The target is a DUF1330 domain-containing protein from Legionella, and the sequence used may represent a single domain of it. The binder is a helical minibinder of 76 residues.

Target sequence: MQLIELFLPVYDNNNKKIPADLFKQTYDELIDEFGGLTAYTRAPMQGFWQKENDKVVKDELIIYEVMDDHFSSKWWHNYRTCLETRFKQERLIIRTHAIKLL

Starting binder: SSRDEREAAAAIARLRALIRQLKAMPVSEERKRRKREFIELTFRIRYGFRRSSSAEVRRKVKILDEFIDELQDIPN

This is the structural model for those sequences.
């Protein structure tokens, strides 16, 4: 069984907030495919955002987590391509690692 | 519903035509961009049928999954 973590940006590369309906669509797709999903946010730590020119870098993330017991590398590559287009990212991070459920 | 079944059939016919047109394009950044757009479009169409209880619509959703694989396999 694989634990899959999808790292979704809150803001696009132009610092515009990504529409909530894109997160809802992604959430619903993952529930339909895997039966369950855990969602949480990772806020950046204060002070690590600042640059020398005082520009604030927005790096807040939403993490969608699913368990996949029929892991297909091809399916996940296809889905990452889809999400990169949907969220306007050149590279969207999806991590996987093996887990055991007790 | 029979409306959902007709809409799914129409979407499949259109996507098949778009894939054929994409394969006829020369290798280019535009073809790569359209490939990625068509992959996302196919997932959106699949999502649009998520609440259908029709067995026929669900079978057509599997055809959409085949289109996604076909699109991804087009060389960049």

The site is mostly helical and spans two stretches of the target, Gln25 to Glu33 and Lys74 to Gln89, which the binder faces with its second and third helices. All structures and changes in binding described here come from computation, not experiment. Each variant adds binder mutations to the running best, initially the starting design, and is compared with it.

## Variant 1

With Ser54Asp and Ile68Ala, computed binding goes up sharply, and this variant becomes the running best. Loop position 54 makes no lasting target contact, while Ala68 rests against target Asn78 as isoleucine did. Binder Gln72 gains hydrogen bonds to target Asn78 and the His77 backbone, though binder Glu40 loses its salt bridge to target Arg86. The smaller side chain may let the third helix settle, but neither mutation is tested alone.

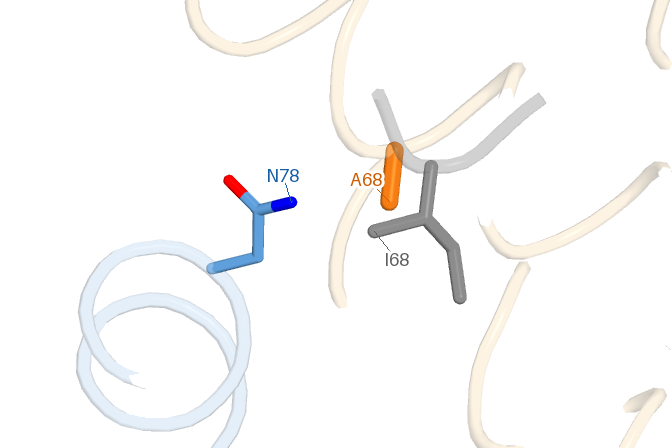
Ile68Ala beside target Asn78, with the old side chain gray, the new one orange and target residues blue. Each close-up shows one of several predicted models, with close polar atoms joined by dashes; the text counts only contacts that most of the models share.

## Variant 2

The variant carrying Thr42Ile and Gln72Met scores below the running best. Position 42 stays clear of the target. Binder Gln72 hydrogen-bonds to target Asn78, Thr81 and the His77 backbone, whereas methionine only lies against them. The missing amide is a plausible cause, since this patch offers polar partners.

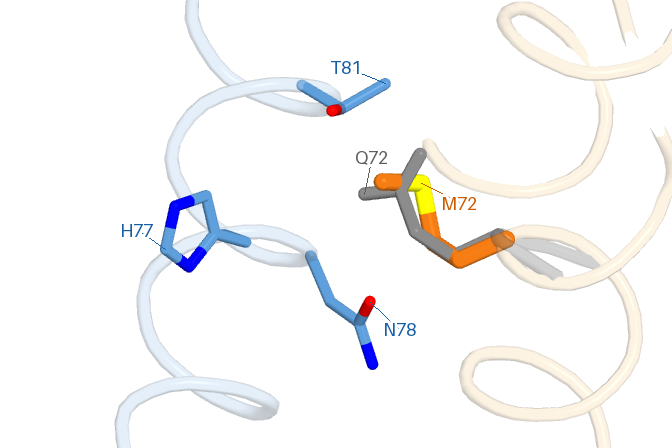
Gln72Met with target His77, Asn78 and Thr81.

## Variant 3

Arg36Lys and Tyr47Leu lower computed binding. Lys36 still touches target Thr81 but lacks arginine's salt bridge to target Glu84. Leu47 sits against target Asp28 and Glu29, giving up tyrosine's contact with target Gln25 and its hydrogen bond to Asp28. Either polar loss could matter.

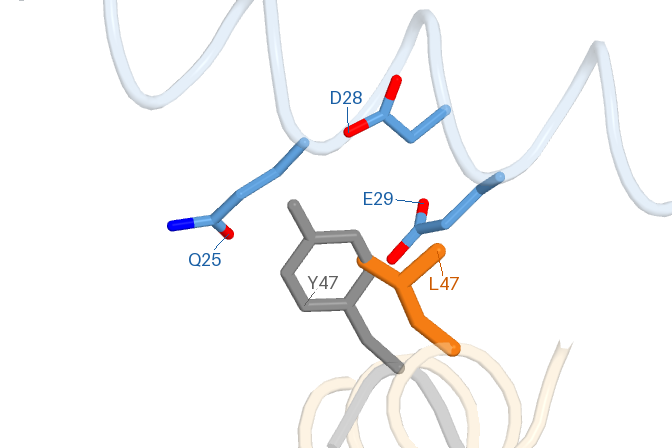
Tyr47Leu with target Gln25, Asp28 and Glu29.

## Variant 4

After Glu40Gln and Phe43Leu, computed binding drops steeply. In the running best, binder Phe43 nestles among target Trp75, Asn78, Tyr79 and Cys82, and binder Glu40 meets target Cys82 and Thr85. The variant docks differently, with Leu43 against target Glu5, Phe7 and Arg95, and Gln40 against target Tyr40 and Pro44. Leucine may fill the original aromatic patch too poorly to hold the binder there.

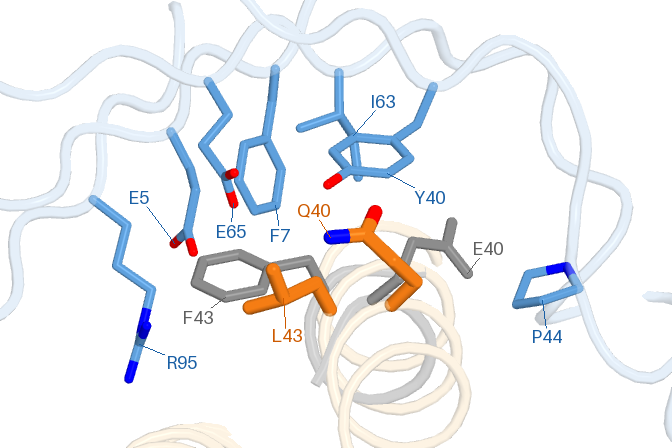
Phe43Leu and Glu40Gln, with the old binder laid onto the new pose, near target Glu5, Phe7, Tyr40, Pro44 and Arg95.

## Variant 5

Combining Glu40Asn with Asp73Leu gives a variant that scores far below the running best. No reliable binding arrangement emerges, so its contacts are unknown. Leucine cannot reproduce the salt bridge from binder Asp73 to target Lys74, and the shorter asparagine may not reach target Cys82 and Thr85 as glutamate does.

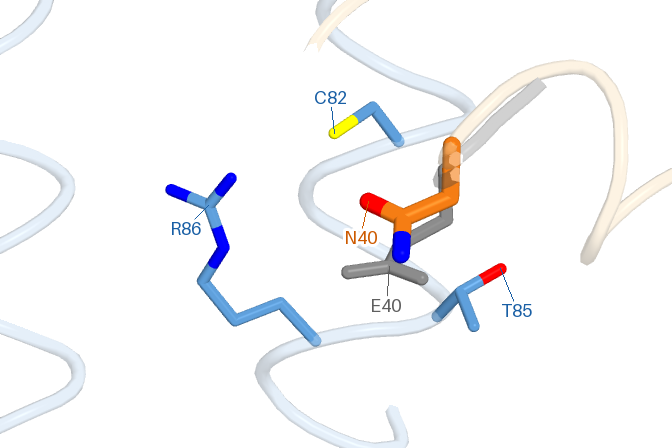
Glu40Asn with target Cys82, Thr85 and Arg86.

## Variant 6

Arg36Val and Ala68Thr send computed binding far down, leaving the binder's placement uncertain. Valine has neither the length nor the charge to pair with target Glu84. Threonine adds a branched, polar group where alanine meets target Asn78, but its share of the loss cannot be separated.

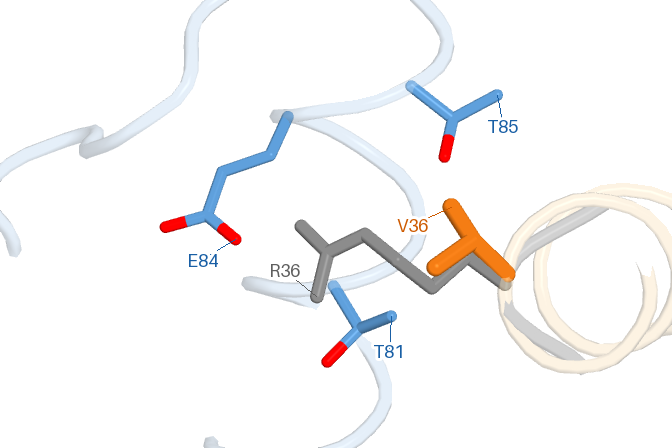
Arg36Val, laid onto the earlier design's pose, with target Thr81, Glu84 and Thr85.

## Variant 7

With Ile39Gln and Gln72Gly, the design scores well below the running best and has no dependable modelled position. Binder Ile39 supplies nonpolar contact with target Thr81 and Cys82, which glutamine may suit less well. Glycine removes the hydrogen-bonding side chain at 72 and tends to destabilize helices.

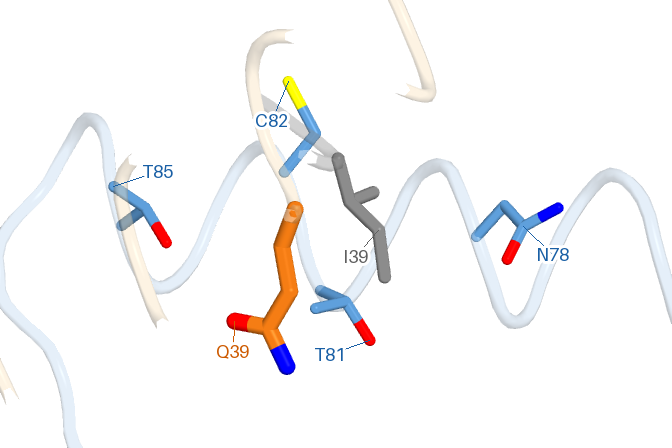
Ile39Gln with target Asn78, Thr81, Cys82 and Thr85.

## Variant 8

Lys62Pro and Asp69Asn raise computed binding substantially, and both are carried forward in the new running best. Position 62 has no persistent target contact. Asn69, like aspartate, touches target Lys74 and hydrogen-bonds to target Asn78.

Elsewhere, binder Glu40 regains its salt bridge to target Arg86 and binder Arg46 reaches target Trp75, while binder Tyr47 and Gln72 lose hydrogen bonds to target Asp28 and Asn78, respectively. Proline may reshape the third helix, or the neutral amide may suit an acidic target, but the contacts do not settle the cause.

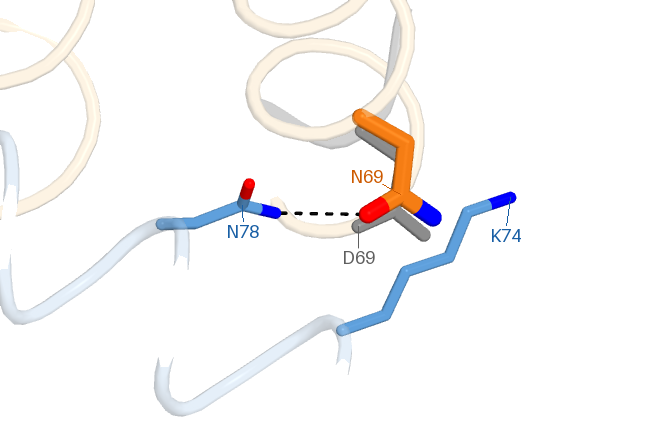
Asp69Asn with target Lys74 and Asn78.

## Variant 9

Computed binding falls heavily with Glu40Trp and Arg50Gln, and the docking becomes unreliable. In the running best, binder Glu40 pairs with target Arg86, while binder Arg50 forms salt bridges to target Asp32 and Glu33 and hydrogen-bonds to the Asp32 backbone. Both replacements are neutral, so the loss of complementary charge is a likely contributor.

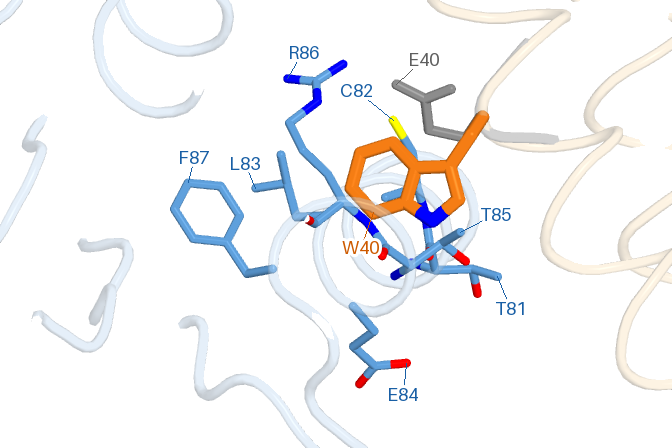
Glu40Trp, laid onto the earlier design's pose, with target residues Thr81 through Phe87.

## Variant 10

Tyr47His and Arg51Lys leave computed binding essentially unchanged, and the running best stands. His47 keeps tyrosine's contacts with target Asp28, Glu29 and Asp32 and adds a hydrogen bond to Asp32. Lys51 touches that aspartate without arginine's salt bridge, and binder Arg50 also loses its bridge to it. The new bond, along with one from binder Asp65 to target Trp75, may offset these losses.

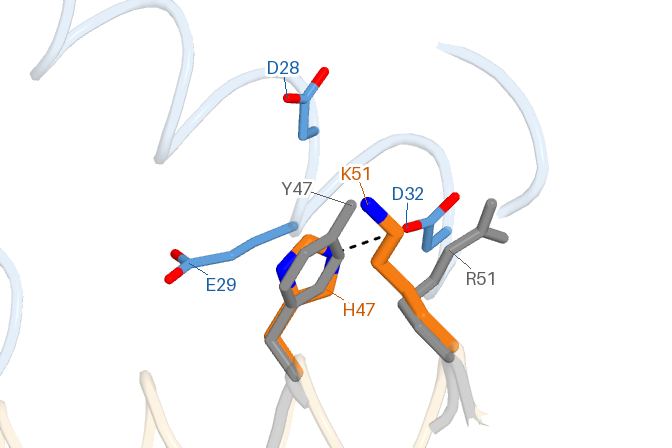
Tyr47His and Arg51Lys with target Asp28, Glu29 and Asp32.

## Variant 11

A variant with Phe43Ser and Arg50Tyr scores far below the running best and cannot be placed with confidence. Serine is too small to cover target Trp75, Tyr79 and Cys82 as phenylalanine does, and tyrosine offers no positive charge to target Asp32 and Glu33. Either could account for the drop.

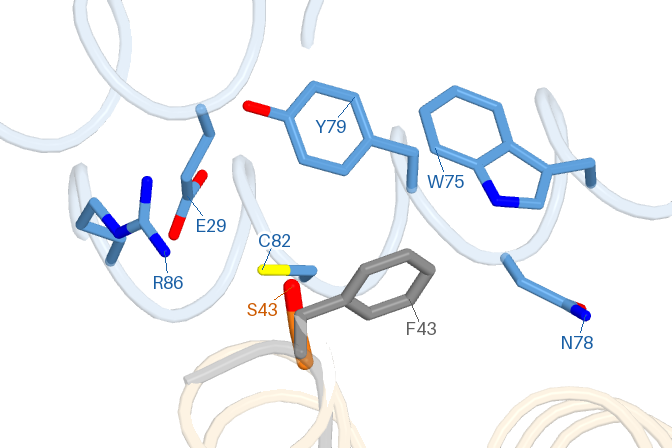
Phe43Ser, laid onto the earlier design's pose, with target Glu29, Trp75, Asn78, Tyr79, Cys82 and Arg86.

## Variant 12

Asp65Tyr and Gln72Thr cut computed binding sharply, with no clear docking. Binder Asp65 only grazes target Trp75, and a large ring may not fit there. Threonine is polar but perhaps too short to preserve glutamine's hydrogen bond to target Thr81.

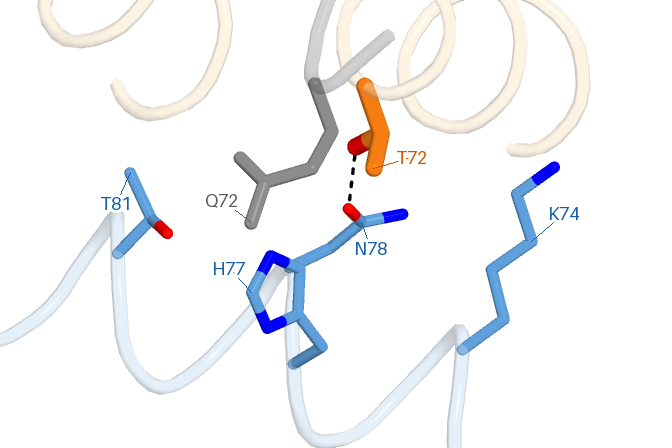
Gln72Thr with target Lys74, His77, Asn78 and Thr81.

## Variant 13

For Tyr47Val with Arg50Lys, computed binding goes down. Val47 retains contact with target Glu29 but no longer reaches target Asp28 or Asp32. Lys50 keeps the salt bridge to target Glu33 while losing the bridge and backbone hydrogen bond to Asp32. Arginine's broad guanidinium group appears better able to span the neighboring acids.

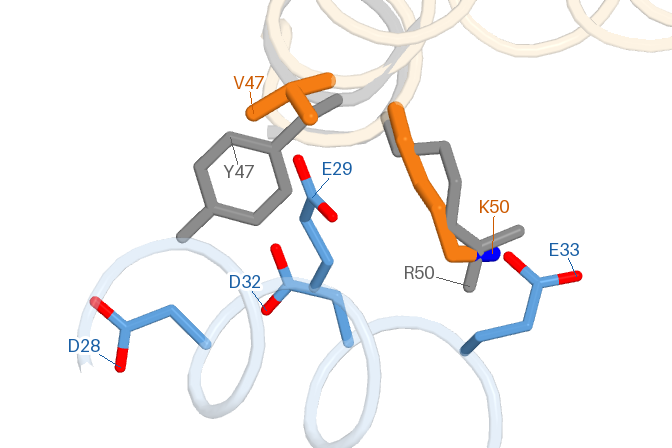
Arg50Lys and Tyr47Val with target Asp28, Glu29, Asp32 and Glu33.

## Variant 14

Ala9Arg plus Ala68Val scores about level with the running best and is not retained. Position 9, in the first helix, does not engage the target, and Val68 meets target Asn78 just as alanine does. Position 68 thus seems to tolerate a somewhat larger nonpolar side chain.

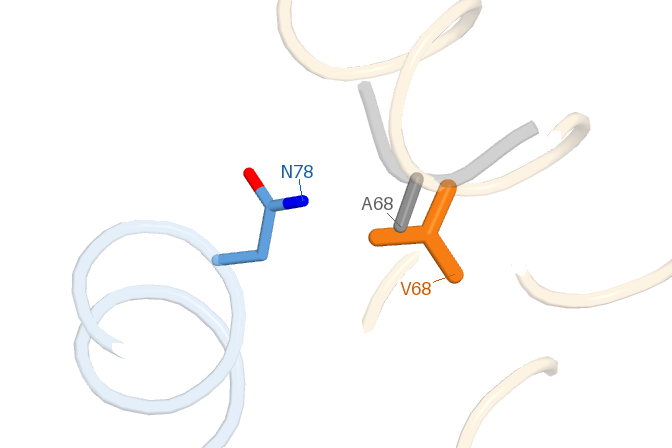
Ala68Val with target Asn78.

## Variant 15

Arg50Met and Gln72Val bring a large fall in computed binding. Met50 still lies against target Asp32 and Glu33 but forms no salt bridge or hydrogen bond. Val72 touches target Asn78 without bonding to target Thr81, and binder Arg36 loses its bonds to target Glu84 and Thr85. Nonpolar contact appears a poor substitute for these polar interactions.

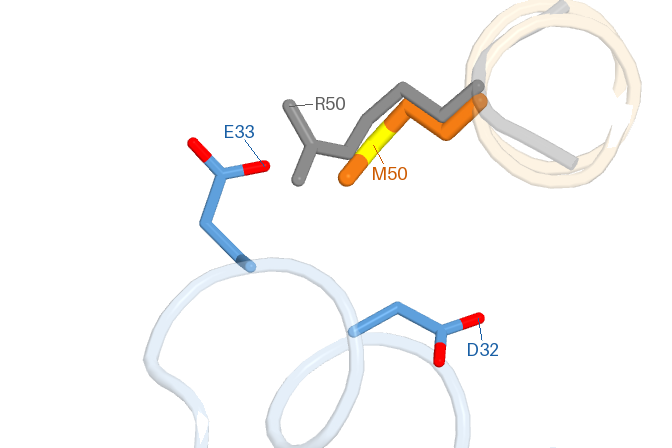
Arg50Met with target Asp32 and Glu33.

## Variant 16

With Asp65Trp and Ala68Gln, the variant scores far below the running best, and its position on the target is unresolved. Both side chains grow, at sites beside target Trp75 and Asn78. Crowding is a possible explanation, consistent with the earlier result for tyrosine at 65.

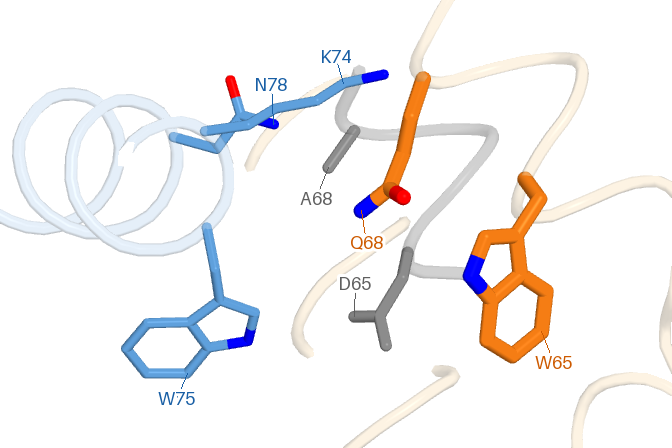
Ala68Gln and Asp65Trp with target Lys74, Trp75 and Asn78.

## Variant 17

Arg36Met and Ile39Ala reduce computed binding greatly. Met36 preserves the backbone hydrogen bond to target Thr85 but cannot form the salt bridge to target Glu84. Ala39 hardly reaches target Thr81 and Cys82, which isoleucine covers. The lost charge pair and the looser fit may both contribute.

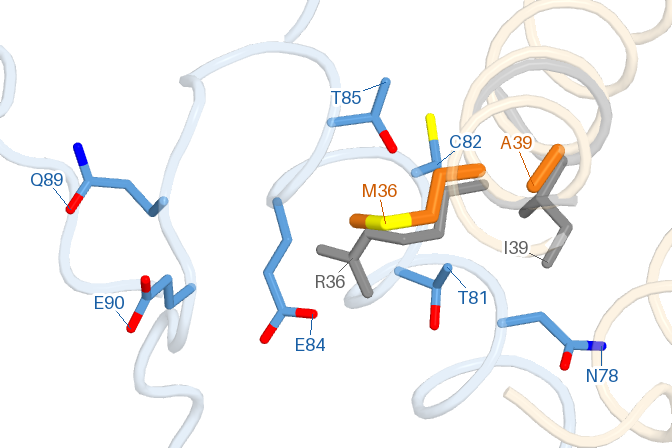
Arg36Met and Ile39Ala with target residues including Thr81, Cys82, Glu84 and Thr85.

## Variant 18

Pairing Arg46Tyr with Gln72Val takes computed binding far down. Tyr46 hydrogen-bonds to target Glu33 and Trp75 in place of arginine's salt bridge to Glu33, and binder Arg50 loses its hold on target Asp32 through the salt bridge. Val72 again lacks the bond to target Thr81. The new hydrogen bonds apparently do not compensate.

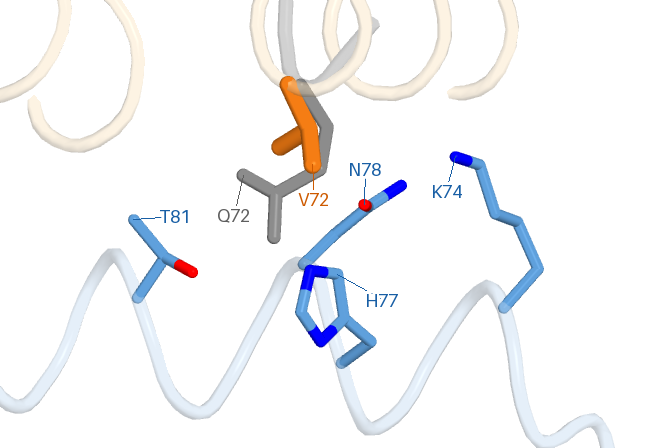
Gln72Val with target Lys74, His77, Asn78 and Thr81.

## Variant 19

Glu37Val and Arg44Asp make little difference to computed binding and are not kept. Position 37 only brushes target Thr85 in either form. Unlike the marginally engaged arginine, Asp44 hydrogen-bonds to target Gln25 and pairs with target Arg86. However, it sits near the like charge of target Glu29, and binder Glu40 loses its own bridge to Arg86, so the effects may cancel.

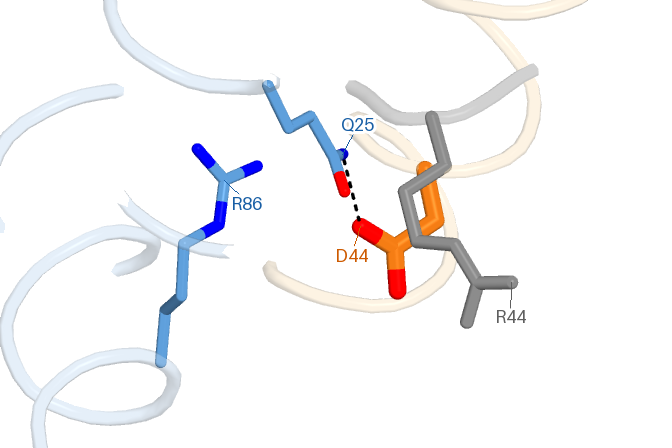
Arg44Asp with target Gln25 and Arg86.

## Final design and target preferences

Variant 8 is the best design overall. It carries Ser54Asp, Lys62Pro, Ile68Ala and Asp69Asn, and scores far above the start in predicted binding, with a confidently modelled interface.

Final binder: SSRDEREAAAAIARLRALIRQLKAMPVSEERKRRKREFIELTFRIRYGFRRSSDAEVRRKVPILDEFANELQDIPN

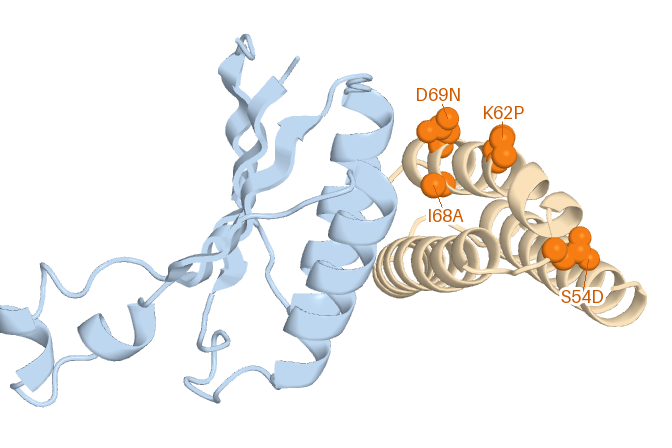
The final complex, with the target pale blue, the binder pale orange and side chains that differ from the start as orange spheres.

Because mutations come in pairs, preferences at individual positions are inferences. The predictions favor a nonpolar center, with binder Phe43 against target Trp75, Tyr79 and Cys82, and binder Ile39 over target Thr81 and Cys82. Around it they favor complementary charges: binder Arg46, Arg50 and Arg51 facing target Asp32 and Glu33, binder Arg36 at target Glu84, and binder Glu40 at target Arg86. Binder position 47 appears to suit a polar ring, either tyrosine or histidine.

On the binder's third helix, the predictions favor alanine or valine at 68 and amides at 69 and 72, which hydrogen-bond to target Asn78 and Thr81, respectively. They disfavor variants that shrink Ile39 or Phe43, neutralize the charges at 36, 40, 46 or 50, replace Gln72, or put a bulky aromatic at 65.